# Reshaping a nanobody against human KIAA0992

The surface this nanobody covers on the human protein KIAA0992 consists of a flexible-looking amino-terminal segment, neighbouring strands and nearby loops. It mixes aromatic and aliphatic side chains with polar and positively charged ones.

Target sequence: GSSGSSGFRPHFLQAPGDLTVQEGKLCRMDCKVSGLPTPDLSWQLDGKPVRPDSAHKMLVRENGVHSLIIEPVTSRDAGIYTCIATNRAGQNSFSLELVVAAKESGPSSG

Starting nanobody (VHH, 117 residues): QVQLVESGGGLVQAGDSLRLSCAASGRTDSLSDMGWFRQAPGKERERVASIEWEDSVIDYADSVKGRFTISRDNAKRTLYLQMNTLKPEDTAVYYCAALDEEGFAYWGQGTQVTVSS

Structure prediction before any mutation:
């Protein structure tokens, strides 16, 4: 590292664990982070940045809470998500696995 | 909200020990981190030691590892810095700082530590 020791490095006060979500449904990953200066967050799926779009929304809420919302979830969304919080005092991250379960085929007869 | 008051600074000789205290008062329920910082004349303020409020993460500057110990007393809402084997280069104003859950930072007014050879 660089000489960025004049603040508090980011800490994840809350972070989600591994998730299983049915294809086509909503997935919500909430975390809470502290740090000084206020950290910037980014999300990766399997090491590649997750870009915001109509199905992938990143919300910044009050009290250091951040959300990644995926709707609708597809099989391409499955994998290891890493959230990286960065400020001039340092960096921190957590990871979780999202498993995407296939849509239930609803047999109406048996 | 939160007021931080440092005490325990003074003039000591190299090799001596000193213990700093930081009393936190006011709305301290929502503090997430506390730490000690120092600023020597002509230098930028630097982190000396920090502790997450739940004691799960403690971080020390390399220059003080093994000599300084951060601790706290939750009942008294007091943060401590035990400084052993003091060196002239530890001479600085020492500040207590805290973060709350909303990201607001609070700073004390500082206490002078002077280490003579």
């Amino acid at each position: 590292g660089s000489s960025g020791s004049s603040g508090f490095r980011p800490h994840f006060l809350q972070a989600p664990g591994d998730l299983t979500v049915q294809e086509g449904k909503l997935c919500r990953m909430d975390c809470k982070v502290s740090g000084l200066p206020t950290p910037d967050l980014s999300w990766q799926l399997d090491g590649k940045p997750v870009r915001p779009d109509s199905a992938h929304k990143m919300l910044v809420r009050e009290n250091g809470v951040h959300s990644l919302i995926i709707e609708p979830v597809t099989s391409r969304d499955a994998g290891i998500y890493t959230c990286i919080a960065t400020n001039r005092a340092g960096q921190n991250s957590f990871s979780l696995e999202l498993v995407v379960a296939a849509k239930e085929s609803g047999p109406s007869s048996g | 909200q939160v007021q931080l008051v440092e005490s325990g600074g003074g003039l000591v000789q190299a090799g001596d020990s000193l213990r700093l205290s930081c009393a936190a008062s006011g709305r301290t329920d929502s503090l997430s981190d506390m730490g000690w910082f120092r600023q020597a004349p002509g230098k930028e303020r630097e982190r000396v030691a920090s502790i997450e409020w739940e004691d799960s993460v403690i971080d020390y500057a390399d220059s003080v590892k093994g000599r300084f110990t951060i601790s706290r007393d939750n009942a008294k809402r007091t943060l401590y810095l035990q400084m052993n084997t003091l060196k002239p280069e530890d001479t600085a104003v020492y500040y207590c700082a805290a973060l709350d859950e909303e990201g607001f930072a609070y700073w004390g007014q500082g206490t002078q530590v002077t280490v003579s050879s």

Residues are numbered sequentially along each chain, without antibody-specific numbering. All structures and binding outcomes here are computational estimates, and none has been measured.

At the start, binder Phe37, Ser50, Ala97, Leu99 and Asp33 surround target Phe8. Asp33 also hydrogen-bonds to target His11 and Ser34, while binder Glu101 forms a salt bridge with target Lys32. Each step applies one or more swaps to the working design, the best so far, and is judged against it.

## Step 1: p.Met34Leu

Binder Met34, in CDR1, only grazes target Phe8. Replacing it with leucine is predicted to be beneficial, and the swap is kept.

Leu34 is just as marginal a contact, but its surroundings shift. Binder Ser32 and Asp33 gain contacts with target His11, and binder Arg47 hydrogen-bonds to the backbone of target Ala89. The Glu101 salt bridge disappears, as does CDR3 packing against target Leu36. Position 34 usually faces a nanobody's core, so leucine may act by adjusting how CDR1 sits.

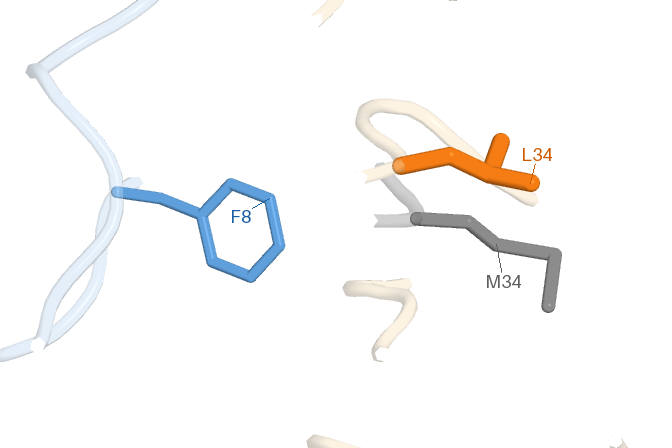
The p.Met34Leu swap near target Phe8, with the old side chain in gray, the new one in orange and target residues in blue. Only one of the repeated predictions is pictured each time, with dashes for its possible hydrogen bonds; some don't hold up in repeat predictions, and the text doesn't count them.

## Step 2: p.Asp33Asn

Binder Asp33 lies against target Phe8 and His11 and hydrogen-bonds to His11 and Ser34. With asparagine in its place, predicted binding is far weaker, and Asp33 stays.

The model no longer places the binder reliably. Asparagine is nearly the same size but loses the charge and turns an accepting oxygen into a donating amide group, which suggests that these hydrogen bonds need the carboxylate.

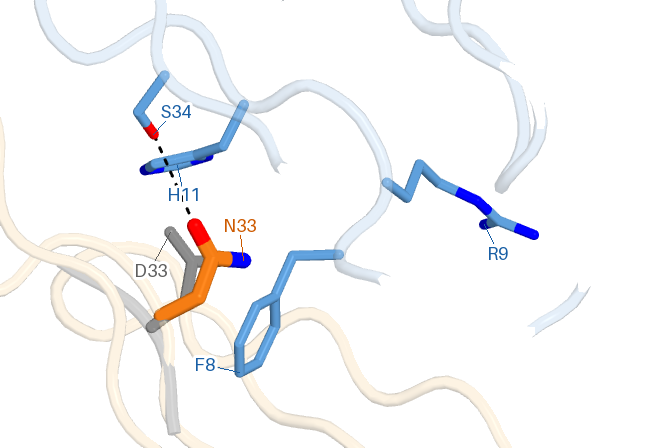
The p.Asp33Asn swap with target Phe8, Arg9, His11 and Ser34.

## Step 3: p.Ser32Gly/p.Leu34Val

Binder Ser32 touches target Leu13 and hydrogen-bonds to target Ser34 and, through backbone, His11. Binder Leu34 skims target Phe8. The glycine and valine variant is a much poorer predicted binder and is dropped.

No dependable complex emerges. Glycine removes a hydroxyl and loosens the loop, while valine may underfill the core. Either could be responsible.

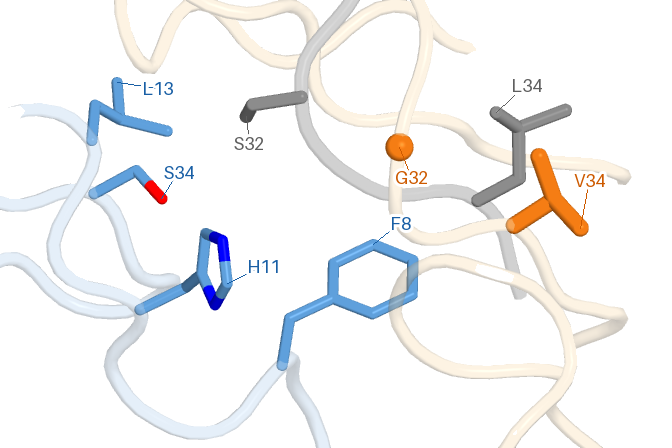
The p.Ser32Gly/p.Leu34Val swaps with target Phe8, His11, Leu13 and Ser34.

## Step 4: p.Leu34Arg

Binder Leu34, at the fringe of target Phe8, now becomes arginine. The result is far inferior by the score, so leucine remains.

The binding arrangement becomes uncertain. A long, charged side chain in a probably buried position could disturb the support for neighbouring Asp33.

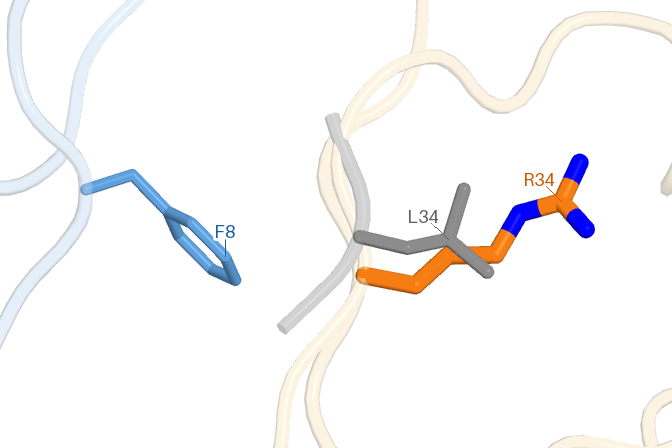
The p.Leu34Arg swap beside target Phe8.

## Step 5: p.Glu101Trp

In the working design, CDR3 residue Glu101 rests against target Leu13. Tryptophan here is predicted to be deleterious and is not adopted.

There is no trustworthy placement from which to read new contacts. A leucine neighbour should welcome a nonpolar partner, but the rigid indole may be too large for the space.

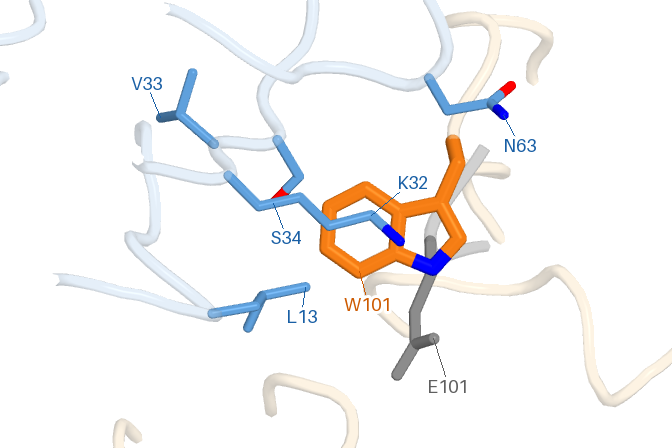
The p.Glu101Trp swap with target Leu13, Lys32, Val33, Ser34 and Asn63.

## Step 6: p.Glu101Ile/p.Glu102Asp

Binder Glu101, against target Leu13, becomes isoleucine, and binder Glu102, which brushes target Asn63, becomes aspartate. Predicted binding is stronger, and both swaps enter the working design.

Ile101 keeps the Leu13 contact and adds a backbone hydrogen bond to target Lys32, while Asp102 settles against Asn63. Binder Leu99 regains target Leu36, although a salt bridge between binder Asp59 and target Arg9 is lost. A compact hydrophobe and a shorter acid plausibly fit CDR3 more closely to the target, but their contributions cannot be separated.

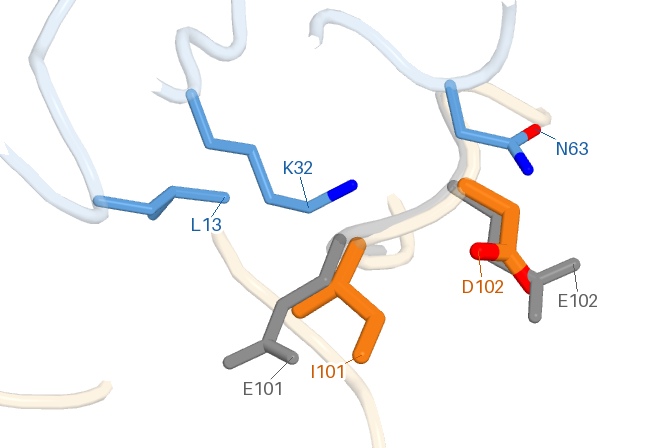
The p.Glu101Ile/p.Glu102Asp swaps with target Leu13, Lys32 and Asn63.

## Step 7: p.Ile101Pro/p.Asp102Thr

Binder Ile101 contacts target Leu13 and Lys32, and binder Asp102 contacts target Asn63. Changing them to proline and threonine makes predicted binding much weaker, and the pair is discarded.

The complex cannot be modelled with confidence. Proline restricts the backbone and lacks an amide hydrogen, while threonine removes a negative charge near target Lys32. Either might unseat the loop.

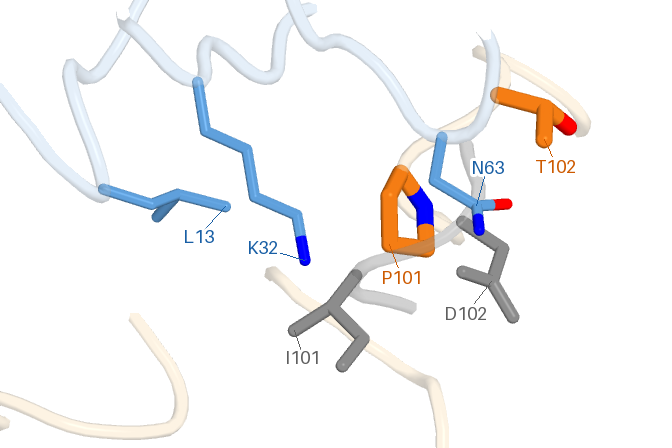
The p.Ile101Pro/p.Asp102Thr swaps with target Leu13, Lys32 and Asn63.

## Step 8: p.Glu52Asn

Binder Glu52, in CDR2, leans on target His11. The asparagine variant is inferior by the score, so glutamate is retained.

Asn52 makes only glancing contact with the histidine. This short, polar side chain probably offers the ring less surface to pack against.

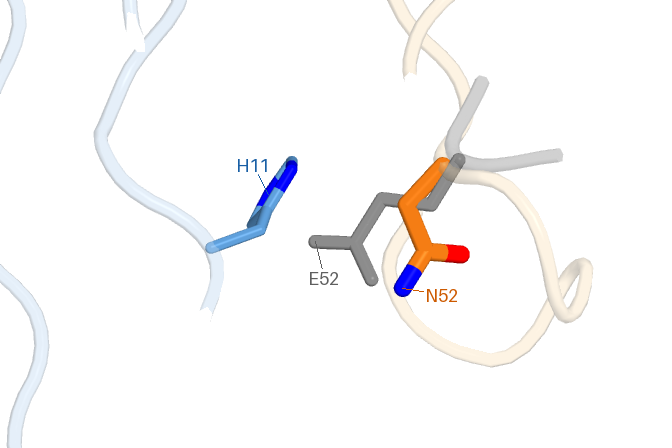
The p.Glu52Asn swap beside target His11.

## Step 9: p.Ala105Met

Binder Ala105, in CDR3, lightly touches target Leu36. Methionine is predicted to be strongly deleterious and is rejected.

The binder has no well-defined position afterwards. A light contact need not mean spare room, and methionine may crowd the target or its own loop.

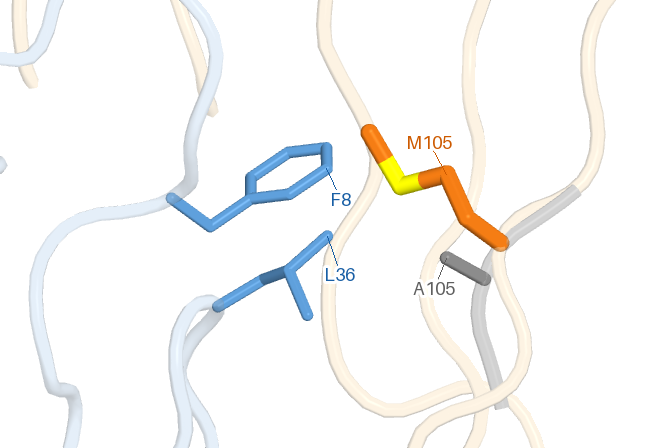
The p.Ala105Met swap with target Phe8 and Leu36.

## Step 10: p.Ser32Gly/p.Leu34Phe

Binder Ser32, against target Leu13, becomes glycine, while binder Leu34, just within reach of target Phe8, becomes phenylalanine. This is a far poorer predicted binder, and the working design stands.

Again no reliable complex is found. Gly32 is shared with step 3, which makes it a suspect, but valine and phenylalanine could each fit the core badly.

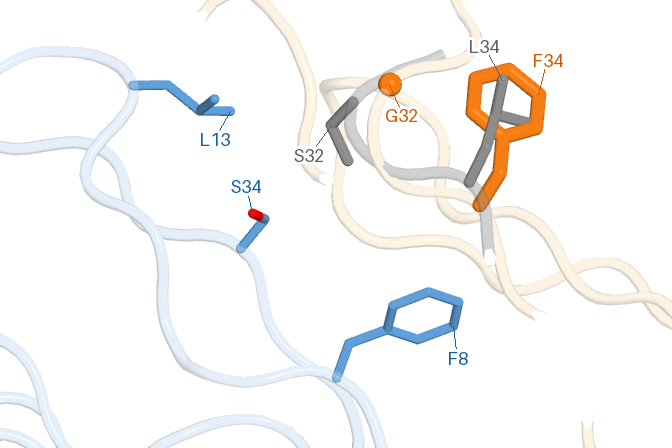
The p.Ser32Gly/p.Leu34Phe swaps with target Phe8, Leu13 and Ser34.

## Step 11: p.Glu52His/p.Leu99Trp

Binder Glu52 contacts target His11, and binder Leu99 nestles against target Phe8, Gly35 and Leu36. With histidine and tryptophan respectively, the design is far inferior by the score, and neither is kept.

The docking is left unresolved. Tryptophan could overfill the space around Phe8, though an effect of His52 cannot be excluded.

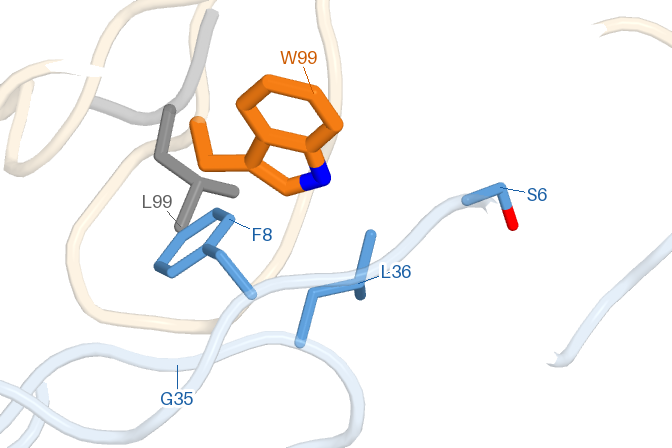
The p.Leu99Trp swap with target Ser6, Phe8, Gly35 and Leu36.

## Step 12: p.Ser32Pro

Binder Ser32, beside target Leu13, is swapped for proline alone. Predicted binding is weaker, so serine stays.

Pro32 still touches Leu13, but binder Ile101 loses its own contact with that residue. The ring may alter how CDR1 and CDR3 share the leucine, and it has no hydroxyl for hydrogen bonding.

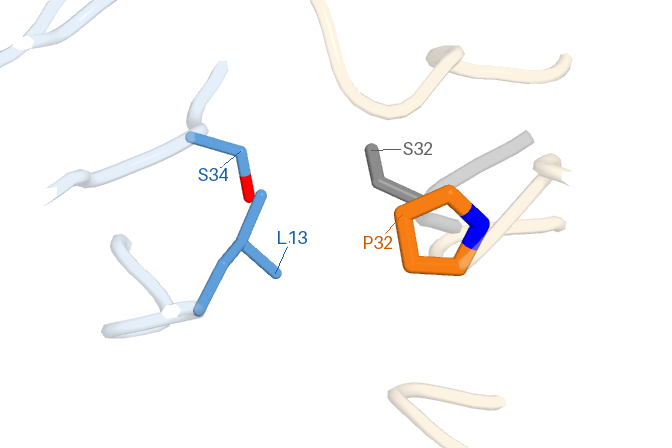
The p.Ser32Pro swap with target Leu13 and Ser34.

## Step 13: p.Ala98Leu

Binder Ala98, at the base of CDR3, makes only slight contact with target Phe8. Leucine is predicted to be beneficial and is carried forward.

Leu98 has no persistent contact with the target. Instead, binder Ile101 now packs against target Lys32, while binder Leu99 loses target Leu36. The benefit is probably indirect, perhaps from internal packing that repositions CDR3.

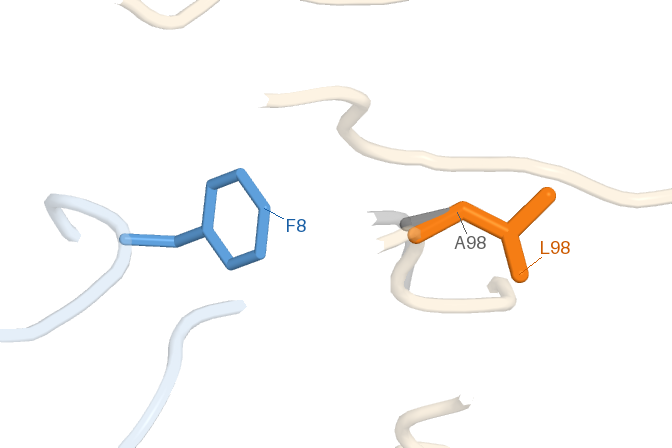
The p.Ala98Leu swap near target Phe8.

## Step 14: p.Ser32Arg/p.Asp59Tyr

Binder Ser32 adjoins target Leu13, and binder Asp59, in CDR2, sits at the edge of target Arg9. Introducing arginine and tyrosine gives much weaker predicted binding, and both are set aside.

No convincing placement survives. Arg32 brings bulk and positive charge near target Lys32, while Tyr59 removes an acidic partner for Arg9. The step does not distinguish these explanations.

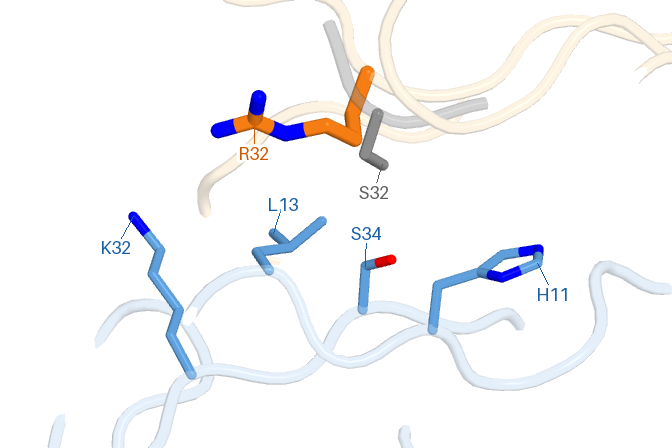
The p.Ser32Arg swap with target His11, Leu13, Lys32 and Ser34.

## Step 15: p.Glu52Ile/p.Ser56Gly

Binder Glu52, against target His11, becomes isoleucine, and binder Ser56, which has no lasting target contact, becomes glycine. The variant is superior by the score and becomes the working design.

Ile52 maintains the His11 contact. Binder Asp33 packs against that ring too, and binder Ser32 hydrogen-bonds to target His11 and Ser34. Packing is lost between binder Ser32, Leu99 and Ile101 and target Leu13, Ser34 and Lys32, respectively. Together with step 8, this suggests that nonpolar surface at position 52 suits the histidine, though Gly56 may also help by easing the CDR2 turn.

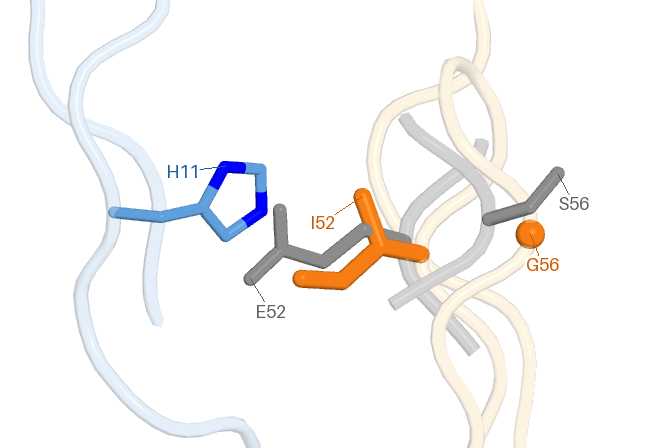
The p.Glu52Ile/p.Ser56Gly swaps with target His11.

## Step 16: p.Leu31Ile/p.Phe104Leu

Neither binder Leu31 in CDR1 nor binder Phe104 in CDR3 touches the target consistently. Swapping them for isoleucine and leucine yields a better predicted binder, and both are kept.

The new side chains also lack stable target contacts, so the interface does not explain the gain.

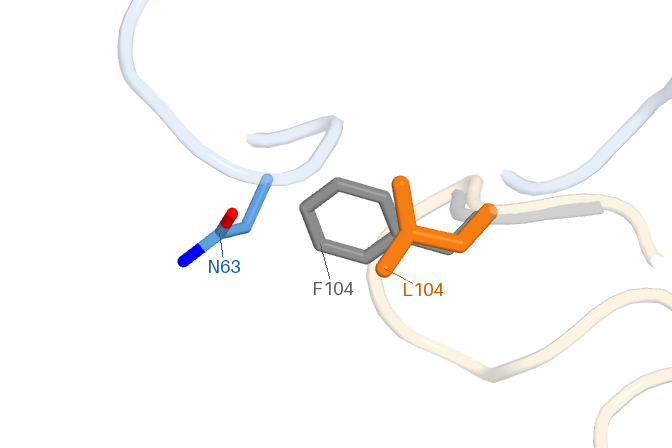
The p.Phe104Leu swap with target Asn63.

## The final design

The best design overall is the product of step 16. It carries p.Leu31Ile/p.Met34Leu/p.Glu52Ile/p.Ser56Gly/p.Ala98Leu/p.Glu101Ile/p.Glu102Asp/p.Phe104Leu. Its predicted binding is far stronger than that of the starting nanobody, and its interface is modelled with confidence.

Final sequence: QVQLVESGGGLVQAGDSLRLSCAASGRTDSISDLGWFRQAPGKERERVASIIWEDGVIDYADSVKGRFTISRDNAKRTLYLQMNTLKPEDTAVYYCALLDIDGLAYWGQGTQVTVSS

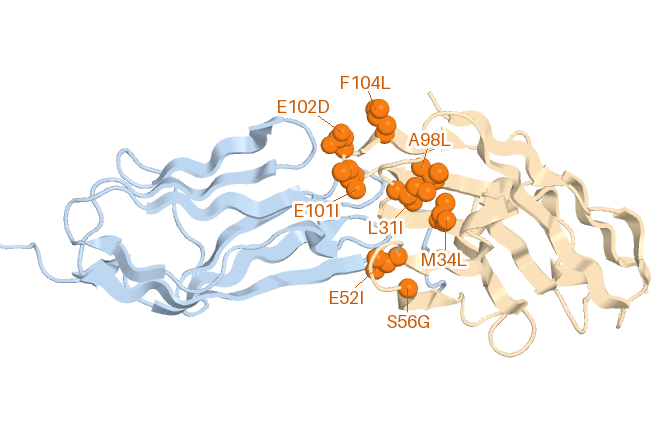
The final complex, with the target in pale blue, the binder in pale orange and side chains that differ from the start as orange spheres.

## What this target wants from a binder

The predictions favor enclosing target Phe8 with binder Asp33, Phe37, Ser50, Ala97 and Leu99. Beside it, target His11 and Ser34 suit a small hydroxyl side chain at binder position 32 and a carboxylate at 33, with isoleucine at 52 against the histidine ring.

Around this centre, the favored design sets a compact hydrophobe, Ile101, against target Leu13, and Ala105 and Trp107 against target Leu36. Binder acids Asp59 and Asp102 form salt bridges with target Arg9 and Lys32. Binder Arg47 lies near the like-charged Arg9 and, with Phe37, holds target Ser5 to Gly7. That stretch resembles a cloning linker, so those contacts may not apply to the natural protein.

Behind the interface, the predictions favor leucine at binder positions 34 and 98, probably as loop support. They disfavor asparagine at 33 or 52, proline at 32, arginine at 34, tryptophan at 101 and methionine at 105. Glycine or arginine at 32, tryptophan at 99 and proline at 101 also warrant caution, although each appears only alongside another swap.